# Designing a minibinder for dTDP-glucose 4,6-dehydratase

An arginine in a loop of the target, dTDP-glucose 4,6-dehydratase, is the landmark of this site: the starting design, a helical minibinder of 91 residues, surrounds it with acidic, polar and hydrophobic side chains.

Target sequence: MMPMAAFSPRGESRTPWDRVLVTGGAGFLGSHLCTRLLDAGAEVDCLDNLSTGRAEKVAHLAGRPGFRFLERDISEPGCADALTGPYDLVLHLAGPASPAARPERPVQALDAGSLGTRTALAVADRDGARFLLASSPPPNPGARGDVLDEADPVGPHRACAEAVRFAEALVAAHAGAHGSNAGIVRLFAGYGPGMPADDGATPAALIEQALAGRPVTVPGDGSGTHPLCYVDDMVDGVLLVAAGRSVRPVDIGGDEEPTGAEIARLVIELTGSDSPLEFVEDPGDGHVPPRPVTGFAREIFGWLPSVTWQDGLERTVAAFRGRREPFPAPDGETTDGRAGEEWWA

Starting binder sequence: MDDEDDEEDEEIKRIFKDPEYLEARKELKKEIKERFKKAVEKDPSKEELKKFQEEFEELIEEKIKKRFGKDVSIFFLNWLDKMFFAYRRRR

Structure prediction before any mutation:
């Protein structure tokens, strides 16, 4: 038997997929997934309506063999007709990234979580593809669905929360009814090159403040912890779960818990900024960031996150400066395809 | 600490160290590998390979899922998928 590498998301091994649909592919996570899948030999259809996605995030993929960009809205009637496939994998990322977000266009957020998810599932069913929904965590351990004050249970500001809840429910019901290979990953706070500064993500906001020479602002006394997962590790987790089977949602998120103050101080150091660190009034809503339970991903899917929050932050600052020094790739040297020669062990 | 989410992680770790599980794992992998070797000696079609894979999935359900739960059975289903993927790549 010739030696065969087991699938490794960062290795040289060929993916188990020939053609992949990535909805939301011009977003932060989506652009990294498209790049990684192409580098691993898959063909990729990147679908994005560019409402929050940015064509610049996938510009480096333009002209690569096997990459196709489709500027379409997955929730529009007839979108599936442009998705000719056949696909082996549908990674459905289109939709709100956080249930706490307050969208400018709440009907569009609801459509993405409902009609968009339904269309993506139908495409996967049509082609017999693996389907994986990128979802977000519930606000508290054991709580489902409601991170917001009950005083406003049905207002338009809840659109992202309801969209996320509906998408998960639809995928779960679909998997049960069709016996289909549909699953859910819950992605906790990811960060890295290409993360949007305008979505309120903590590292991006701090980095932009520091690079602009403005005060770097942290809520309260800065003692709150922020489990962060560097984007390369998050992509690894998504692809490992996609390559396996699902019976319940899988958490992918960081195990380290730096405080807001620690993150801010390192950002100031890494940028070389003269920015002062300022502690501002905490909104006081009692919110506790959800913590991932990563044992399922680690033990069952073999997920091995390796980028420390400090190393990931350094890479992220470098990207925000527009500076690109030669770095090791997200590590073909430590996880390349020859590491999989013993795929049965 | 009273974190119910951590209980699922600890249960998986406990099962992976259980001697009863380790023996079942050894026996099941041996049976599947032996039957797989015999099946592929005849150079099966894609349809025949799919049928063999379904048979092994039923065996995993009977020997692992019913005894040790669905989370642990996913580990074996992923192992099975890698075995069939490796065979298909050689062809």
């Amino acid at each position: 038997m010739m030696p065969m590498a087991a699938f490794s998301p960062r290795g040289e091994s060929r993916t188990p997929w020939d053609r992949v649909l990535v909805t939301g592919g011009a977003g932060f996570l989506g652009s990294h997934l498209c790049t990684r899948l192409l580098d691993a030999g898959a063909e990729v259809d990147c679908l994005d309506n560019l409402s929050t996605g940015r064509a610049e995030k996938v510009a480096h993929l333009a002209g690569r063999p096997g990459f196709r960009f489709l500027e379409r809205d997955i929730s529009e009637p007839g979108c599936a007709d442009a998705l000719t496939g056949p696909y082996d994998l549908v990674l459905h990322l289109a939709g709100p990234a956080s249930p706490a977000a307050r969208p400018e266009r709440p009907v569009q957020a609801l459509d993405a979580g409902s009609l968009g998810t339904r269309t993506a599932l139908a495409v996967a069913d049509r082609d017999g593809a693996r389907f994986l929904l990128a979802s977000s965590p519930p606000p508290n351990p054991g709580a489902r669905g409601d991170v917001l004050d009950e005083a406003d249970p049905v207002g338009p500001h809840r659109a992202c929360a309801e969209a996320v809840r509906f998408a998960e429910a639809l995928v779960a019901a679909h998997a049960g009814a069709h016996g289909s290979n549909a699953g859910i990953v819950r992605l906790f706070a990811g960060y890295g090159p290409g993360m949007p500064a305008d979505d309120g993500a903590t590292p991006a906001a701090l980095i932009e403040q520091a690079l602009a020479g403005r005060p770097v602002t942290v809520p309260g006394d800065g003692s709150g912890t922020h489990p962060l997962c560097y984007v390369d590790d998050m992509v690894d987790g998504v692809l490992l779960v996609a390559a396996g089977r699902s019976v319940r949602p899988v958490d992918i998120g960081g195990d380290e818990e730096p405080t807001g103050a620690e993150i801010a101080r390192l950002v100031i150091e890494l940028t070389g900024s003269d920015s002062p660190l300022e502690f501002v009034e905490d909104p006081g809503d009692g919110h506790v960031p959800p913590r991932p339970v990563t044992g399922f991903a680690r033990e069952i899917f073999g997920w091995l996150p390796s980028v420390t929050w400090q190393d990931g932050l350094e890479r992220t600052v470098a990207a925000f400066r527009g500076r690109r020094e030669p770095f090791p790739a997200p590590d073909g040297e430590t996880t390349d395809g020859r590491a999989g020669e013993e795929w049965w062990a | 600490m009273d974190d119910e989410d951590d209980e699922e992680d600890e249960e998986i770790k406990r099962i992976f160290k259980d001697p009863e599980y380790l023996e079942a794992r050894k026996e099941l992998k041996k049976e599947i590998k032996e039957r797989f070797k015999k099946a592929v000696e005849k150079d099966p079609s894609k349809e025949e390979l799919k049928k063999f894979q379904e048979e092994f999935e039923e065996l995993i359900e009977e020997k692992i899922k019913k005894r040790f739960g669905k989370d642990v059975s996913i580990f074996f289903l992923n192992w099975l998928d890698k075995m069939f993927f490796a065979y298909r790549r050689r062809r």

That arginine, Arg245, meets binder helices 3 and 4. Helix 4 also reaches the target's Val247 and Arg248, while helix 1 lies against a target helix bearing Gly295, Phe296, Glu299 and Ile300. All structures and outcomes here are computed, not measured in an assay.

## Phe75Met/Leu77Gln/Met83Ile

Is predicted binding preserved in the Phe75Met/Leu77Gln/Met83Ile mutant? Yes, essentially preserved, and the starting design stays in place. In helix 4, Met75 inherits the contact with the target's Ile300, and Gln77 the contact with its Arg245. Position 83 has no stable partner either way. An aromatic ring at 75 therefore seems dispensable.

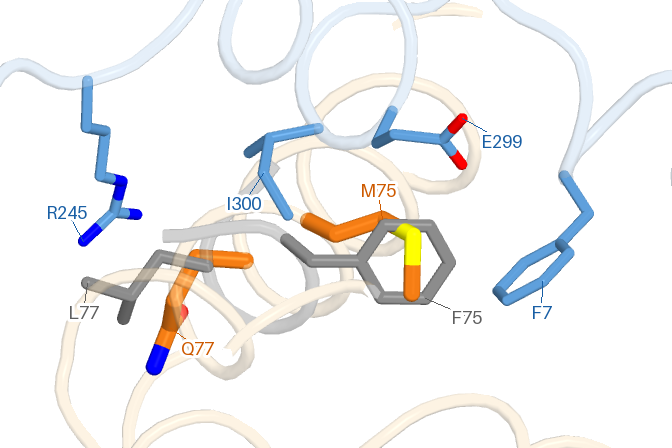
Phe75Met and Leu77Gln, with old side chains in gray, new ones in orange, and target residues, including Arg245 and Ile300, in blue. The close-ups each come from a single predicted structure, whose polar contacts are dashed; a bond that most other predictions lack is treated as absent in the text.

## Asp9Tyr/Ile12Leu/Ile74Leu

Does Asp9Tyr/Ile12Leu/Ile74Leu reduce the binder's predicted affinity? No, it seems steady, and the mutations are not kept. In helix 1, Tyr9 trades hydrogen bonds to the target backbone at Gly295 and Phe296 for packing against Phe296, and Leu12 loses the target's Glu299. Leu74 keeps its partners in a shifted pose. New hydrogen bonds from the binder's Lys70 and Asn78 to the target backbone may offset the losses.

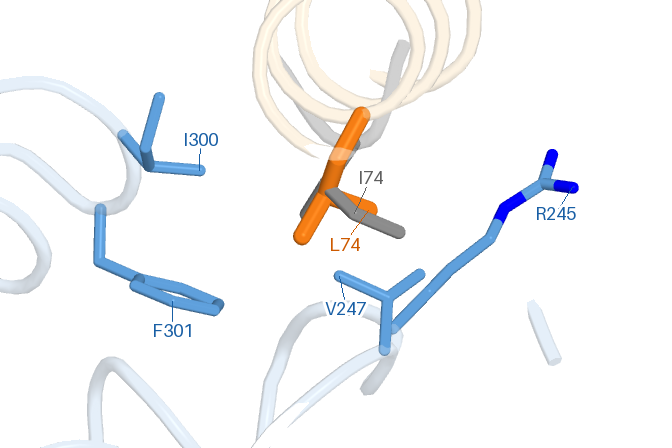
Ile74Leu with the target's Arg245, Val247, Ile300 and Phe301.

## Asp9Lys

Is modelled binding preserved, improved or reduced following Asp9Lys? Greatly reduced, so the mutation is dropped. Asp9 rests against the target's Val293 and Gly295 and accepts backbone hydrogen bonds from Gly295 and Phe296. With lysine, the binder cannot be placed reliably. Since the Tyr9 mutant manages without those bonds, the likelier problem is a positive charge facing backbone amides.

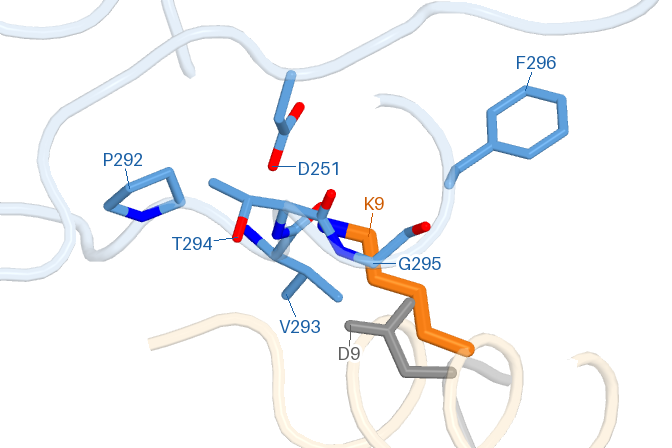
Asp9Lys laid onto the earlier pose, with the target's Val293, Gly295 and Phe296.

## Ala86Tyr

Does Ala86Tyr compromise predicted binding relative to the best design so far? Yes, it does, and alanine stays. Near the end of helix 4, Ala86 touches the target's Met4, whereas tyrosine finds no lasting contact. The ring may be too large for a spot that suits a methyl group.

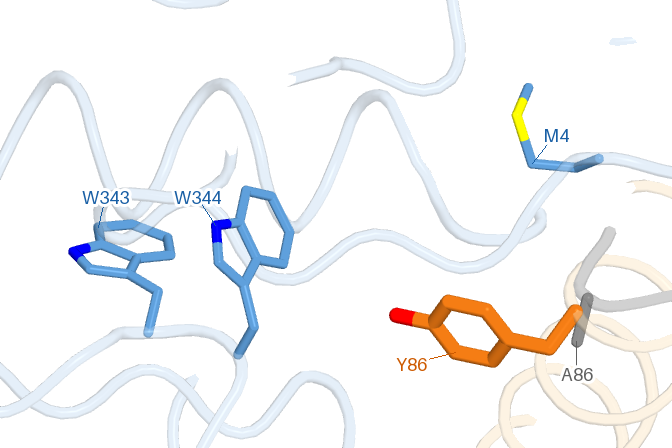
Ala86Tyr with the target's Met4, Trp343 and Trp344.

## Lys70Glu

Is predicted binding preserved in the Lys70Glu mutant? Preserved and improved, making this the best design so far. Both side chains lean from helix 4 onto the target's Val247, so the contacts do not explain the gain.

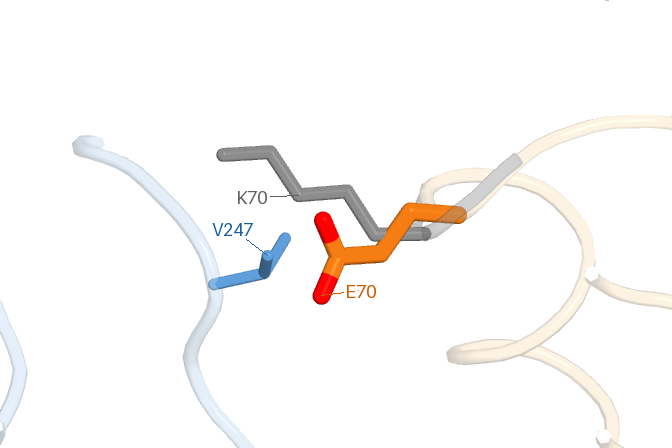
Lys70Glu with the target's Val247.

## Gln53Leu

Does Gln53Leu reduce the binder's computed affinity? No, it seems steady, and glutamine stays. The pose moves, but either residue at this helix 3 position only grazes the target's Arg245, probably leaving leucine little surface to bury.

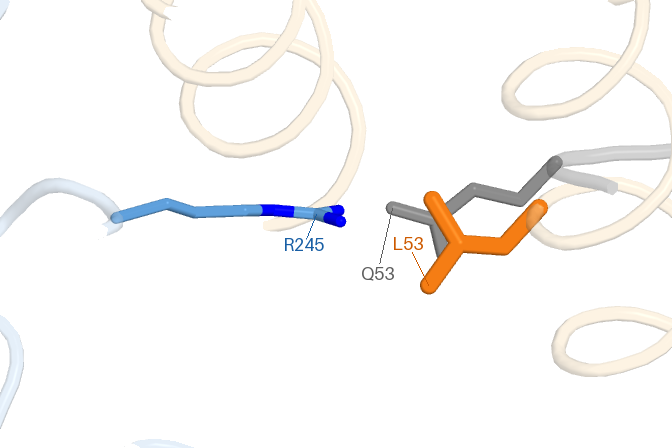
Gln53Leu with the target's Arg245.

## Asp2Asn/Phe16Leu/Glu61Asp

Is predicted binding preserved, improved or reduced following Asp2Asn/Phe16Leu/Glu61Asp? Preserved, with nothing carried forward. Binder positions 2 and 61 have no regular partner before or after. In helix 1, the smaller Leu16 still reaches the target's Glu299 but loses Ile300, suggesting that this contact matters little.

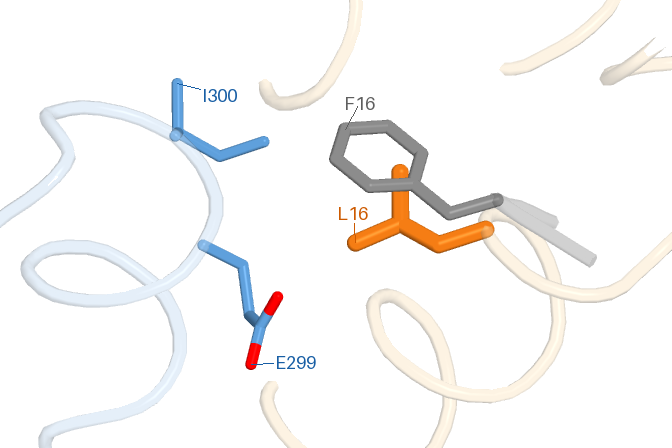
Phe16Leu with the target's Glu299 and Ile300.

## Phe16Asn/Glu70Met/Phe85Trp

Does Phe16Asn/Glu70Met/Phe85Trp compromise modelled binding? No, it matches the best design so far without replacing it. Asn16 exchanges packing against the target's Glu299 for a hydrogen bond, which its amide can readily donate. In helix 4, Met70 and Trp85 maintain contact with the target's Val247 and Pro16, respectively. A negative charge at 70 thus appears unnecessary, at least in this combination.

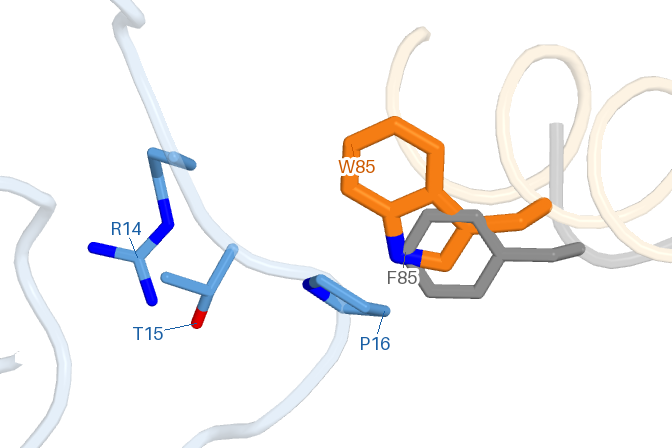
Phe85Trp with the target's Arg14, Thr15 and Pro16.

## Glu8Leu/Asp71Asn/Val72Ala

Is predicted binding preserved in the Glu8Leu/Asp71Asn/Val72Ala mutant? No, it falls sharply, and the mutant is discarded. In helix 4, neutral Asn71 loses the salt bridge to the target's Arg248, and Ala72 gives up a faint contact with its Ile300. In helix 1, Leu8 gains packing against the target's Arg248 and Phe296. The missing charge pair is a plausible cause, although the mutations are not separated here.

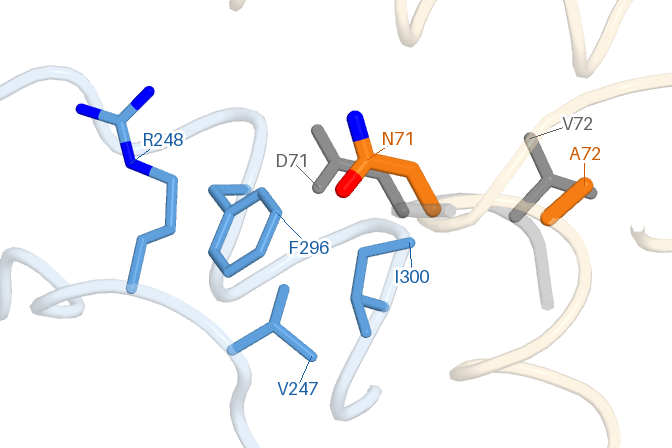
Asp71Asn and Val72Ala with the target's Arg248, Phe296 and Ile300.

## Asp2Asn/Asp9Leu/Ile74Val

Does Asp2Asn/Asp9Leu/Ile74Val reduce the binder's predicted affinity? No, it seems to increase, and these mutations join Glu70 in the best design so far. Leu9 gives up a backbone hydrogen bond to the target's Gly295 and contact with Val293, settling against Gly295 and Phe296. Asn2 brushes the target's Val293, and the shorter Val74 keeps its target partners except Phe301.

Elsewhere, the binder's Asp5 gains a salt bridge to the target's Arg248, while binder residues Ile12 and Asp71 lose some packing. Leucine against an aromatic ring is a sensible hydrophobic match, but no single mutation can be credited.

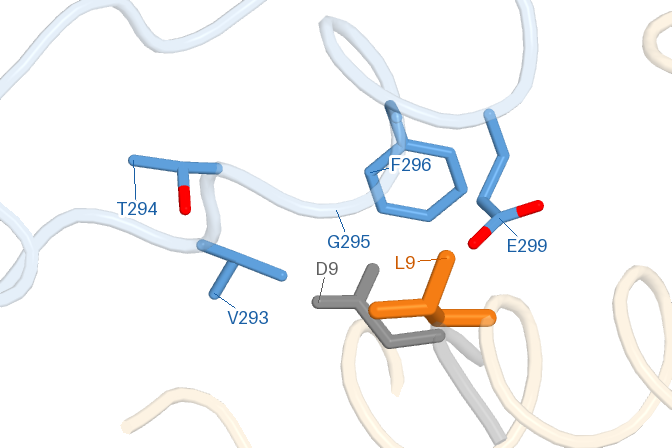
Asp9Leu with the target's Val293, Gly295 and Phe296.

## Asp71Lys

Is computed binding preserved, improved or reduced following Asp71Lys? Severely reduced, so aspartate stays. Lysine puts a positive charge where Asp71 pairs with the target's Arg248, and no dependable pose emerges. Together with the Asn71 mutant, this single change suggests that the salt bridge anchors the interface.

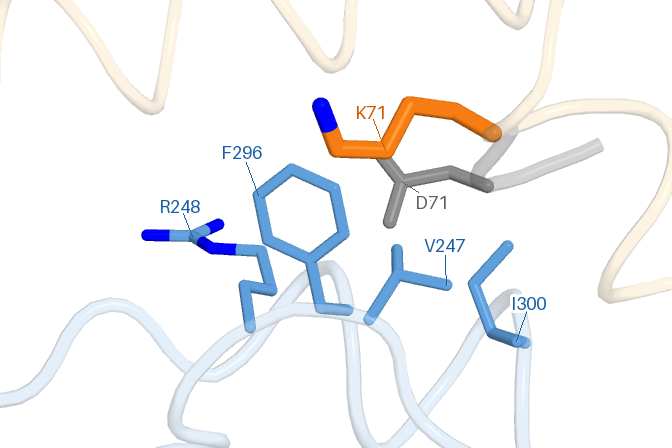
Asp71Lys with the target's Val247, Arg248 and Phe296.

## Phe75His/Leu77Tyr/Phe85Met

Does Phe75His/Leu77Tyr/Phe85Met compromise predicted binding relative to the best design so far? Yes, and these helix 4 mutations are left behind. His75 and Tyr77 still meet the target's Ile300 and Arg245, while Met85 keeps the target's Pro16 but loses Thr15. Polar histidine may suit an isoleucine neighbour poorly, or the reduced packing at 85 may matter; their effects cannot be told apart.

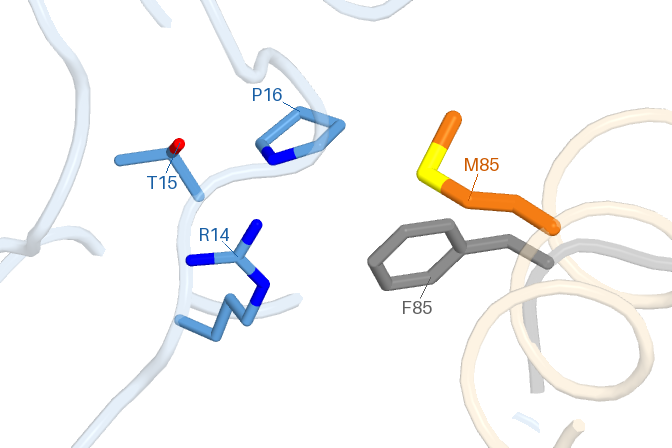
Phe85Met with the target's Arg14, Thr15 and Pro16.

## Glu57Ala/Leu77Phe/Lys82Val

Is modelled binding preserved in the Glu57Ala/Leu77Phe/Lys82Val mutant? No, it is greatly reduced, and nothing is kept. Beforehand, Glu57 in helix 3 forms a salt bridge with the target's Arg245, Leu77 lies against the same arginine, and Lys82 has no stable target partner. The mutant's placement is too uncertain to show contacts. Alanine cannot supply the charge pair, a likely cost, though the other mutations may contribute.

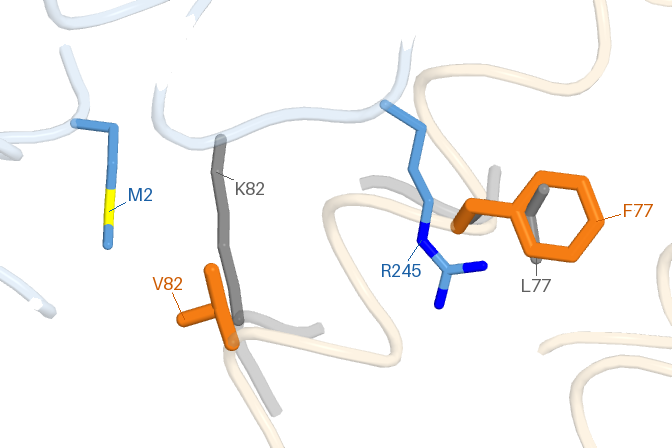
Lys82Val and Leu77Phe laid onto the earlier pose, with the target's Met2 and Arg245.

## Asp71Glu/Asn78Asp/Phe85Glu

Does Asp71Glu/Asn78Asp/Phe85Glu reduce the binder's predicted affinity? Yes, it seems to drop steeply, and the mutant is set aside. With no trustworthy pose, only the old helix 4 contacts offer clues. Glu71 lengthens the side chain that pairs with the target's Arg248. Asp78 lacks the amide with which Asn78 can donate a hydrogen bond to the target's Arg245 backbone. Glu85 puts a charge where a ring covers the target's Thr15 and Pro16. Any of these could be responsible.

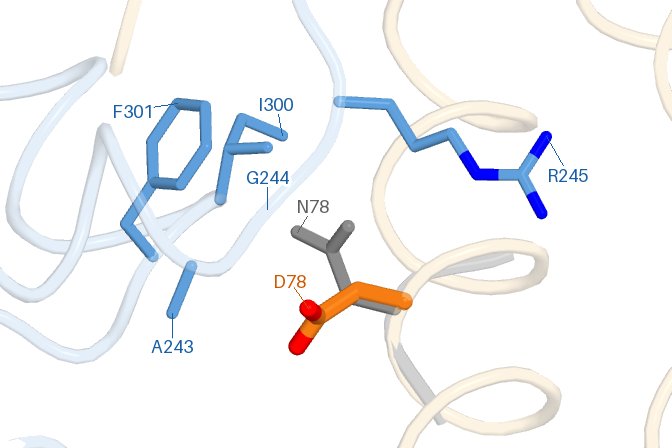
Asn78Asp laid onto the earlier pose, with the target's Ala243, Gly244 and Arg245.

## Glu70Arg

Is predicted binding preserved, improved or reduced following Glu70Arg? Preserved, and Glu70 remains. Arginine keeps the contact with the target's Val247 and adds a hydrogen bond to its backbone, while the binder's Lys82 picks up the target's Ala6. Because opposite charges fare alike here, simple electrostatics is unlikely to explain the earlier gain from Lys70Glu.

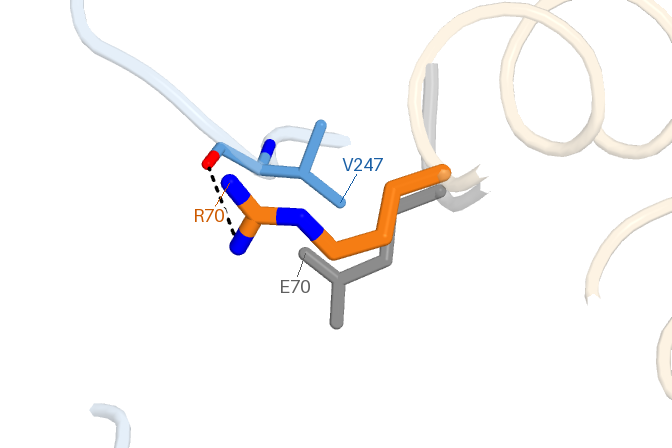
Glu70Arg with the target's Val247.

## Glu8Gln

Does Glu8Gln compromise computed binding? No, it matches the best design so far, which stays unchanged. In helix 1, the salt bridge from Glu8 to the target's Arg248 becomes a hydrogen bond. Unlike position 71, which meets the same arginine, position 8 appears not to need an acid.

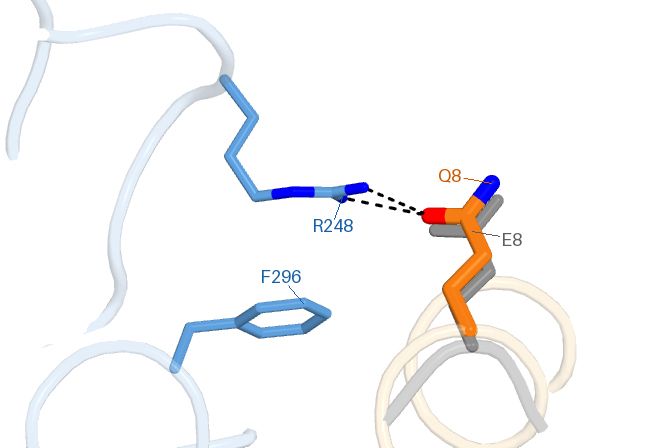
Glu8Gln with the target's Arg248 and Phe296.

## Glu8Leu/Lys26Glu/Phe75Leu

Is predicted binding preserved in the Glu8Leu/Lys26Glu/Phe75Leu mutant? Preserved and improved, and all three mutations are kept. Leu8 trades the salt bridge with the target's Arg248 for packing against its Phe296. Leu75 stays on the target's Ile300, and position 26 in helix 2 has no consistent target contact. The binder's Asp5 also loses its salt bridge, and its Phe16 leaves the target's Glu299 and Ile300.

Better hydrophobic cover of Phe296 may outweigh these losses, though no mutation is isolated. The result also makes Leu8 an unlikely culprit in the Glu8Leu/Asp71Asn/Val72Ala mutant.

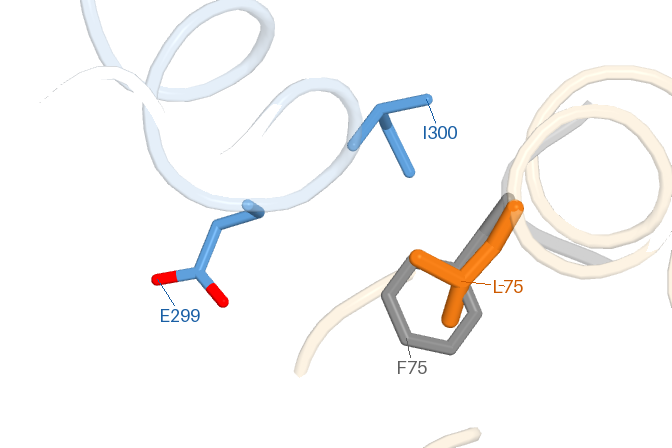
Phe75Leu with the target's Glu299 and Ile300.

## Asp2Asn/Glu8Leu/Asp9Leu/Lys26Glu/Lys70Glu/Ile74Val/Phe75Leu

These accumulated mutations give the best design overall, predicted to bind far better than the starting one, with a confidently modelled interface.

Final binder sequence: MNDEDDELLEEIKRIFKDPEYLEAREELKKEIKERFKKAVEKDPSKEELKKFQEEFEELIEEKIKKRFGEDVSVLFLNWLDKMFFAYRRRR

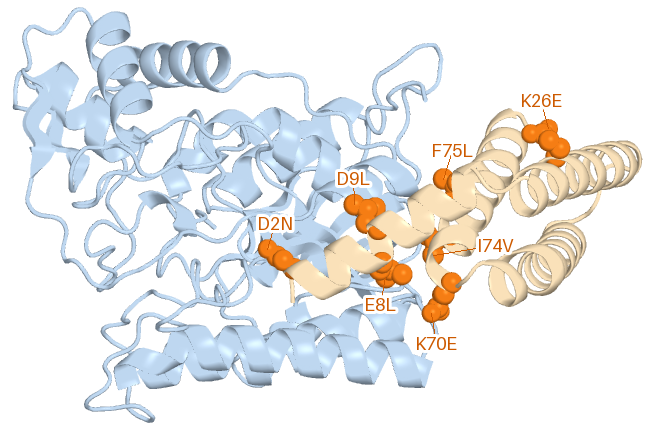
The whole final complex, with the target in pale blue, the binder in pale orange, and side chains that differ from the start as orange spheres.

## What this target wants from a binder

The predictions favor well-placed acids facing the target's loop arginines: binder Asp71 for Arg248, and binder Glu57 and Asp81 for Arg245. The evidence is strongest for Asp71, since Glu57 is changed only in combination and Asp81 is never varied. The favored design also keeps Leu77 against the target's Arg245, the Asn78 amide at that arginine's backbone, and an aromatic residue at 85 over the target's Pro16.

They also favor moderately sized aliphatic side chains on the hydrophobic patch. The binder's Leu8, Leu9 and Ile12 gather around the target's Phe296, while its Val74 and Leu75 cover the target's Ile300. Binder positions 16, 53 and 70 tolerate more variety, although glutamate fares better than lysine at 70.

The predictions argue against lysine at binder position 9 or 71 and tyrosine at 86. Less certainly, because these changes come in groups, they discourage removing the acid at 57 or 71, placing histidine at 75, or adding acids at 78 and 85.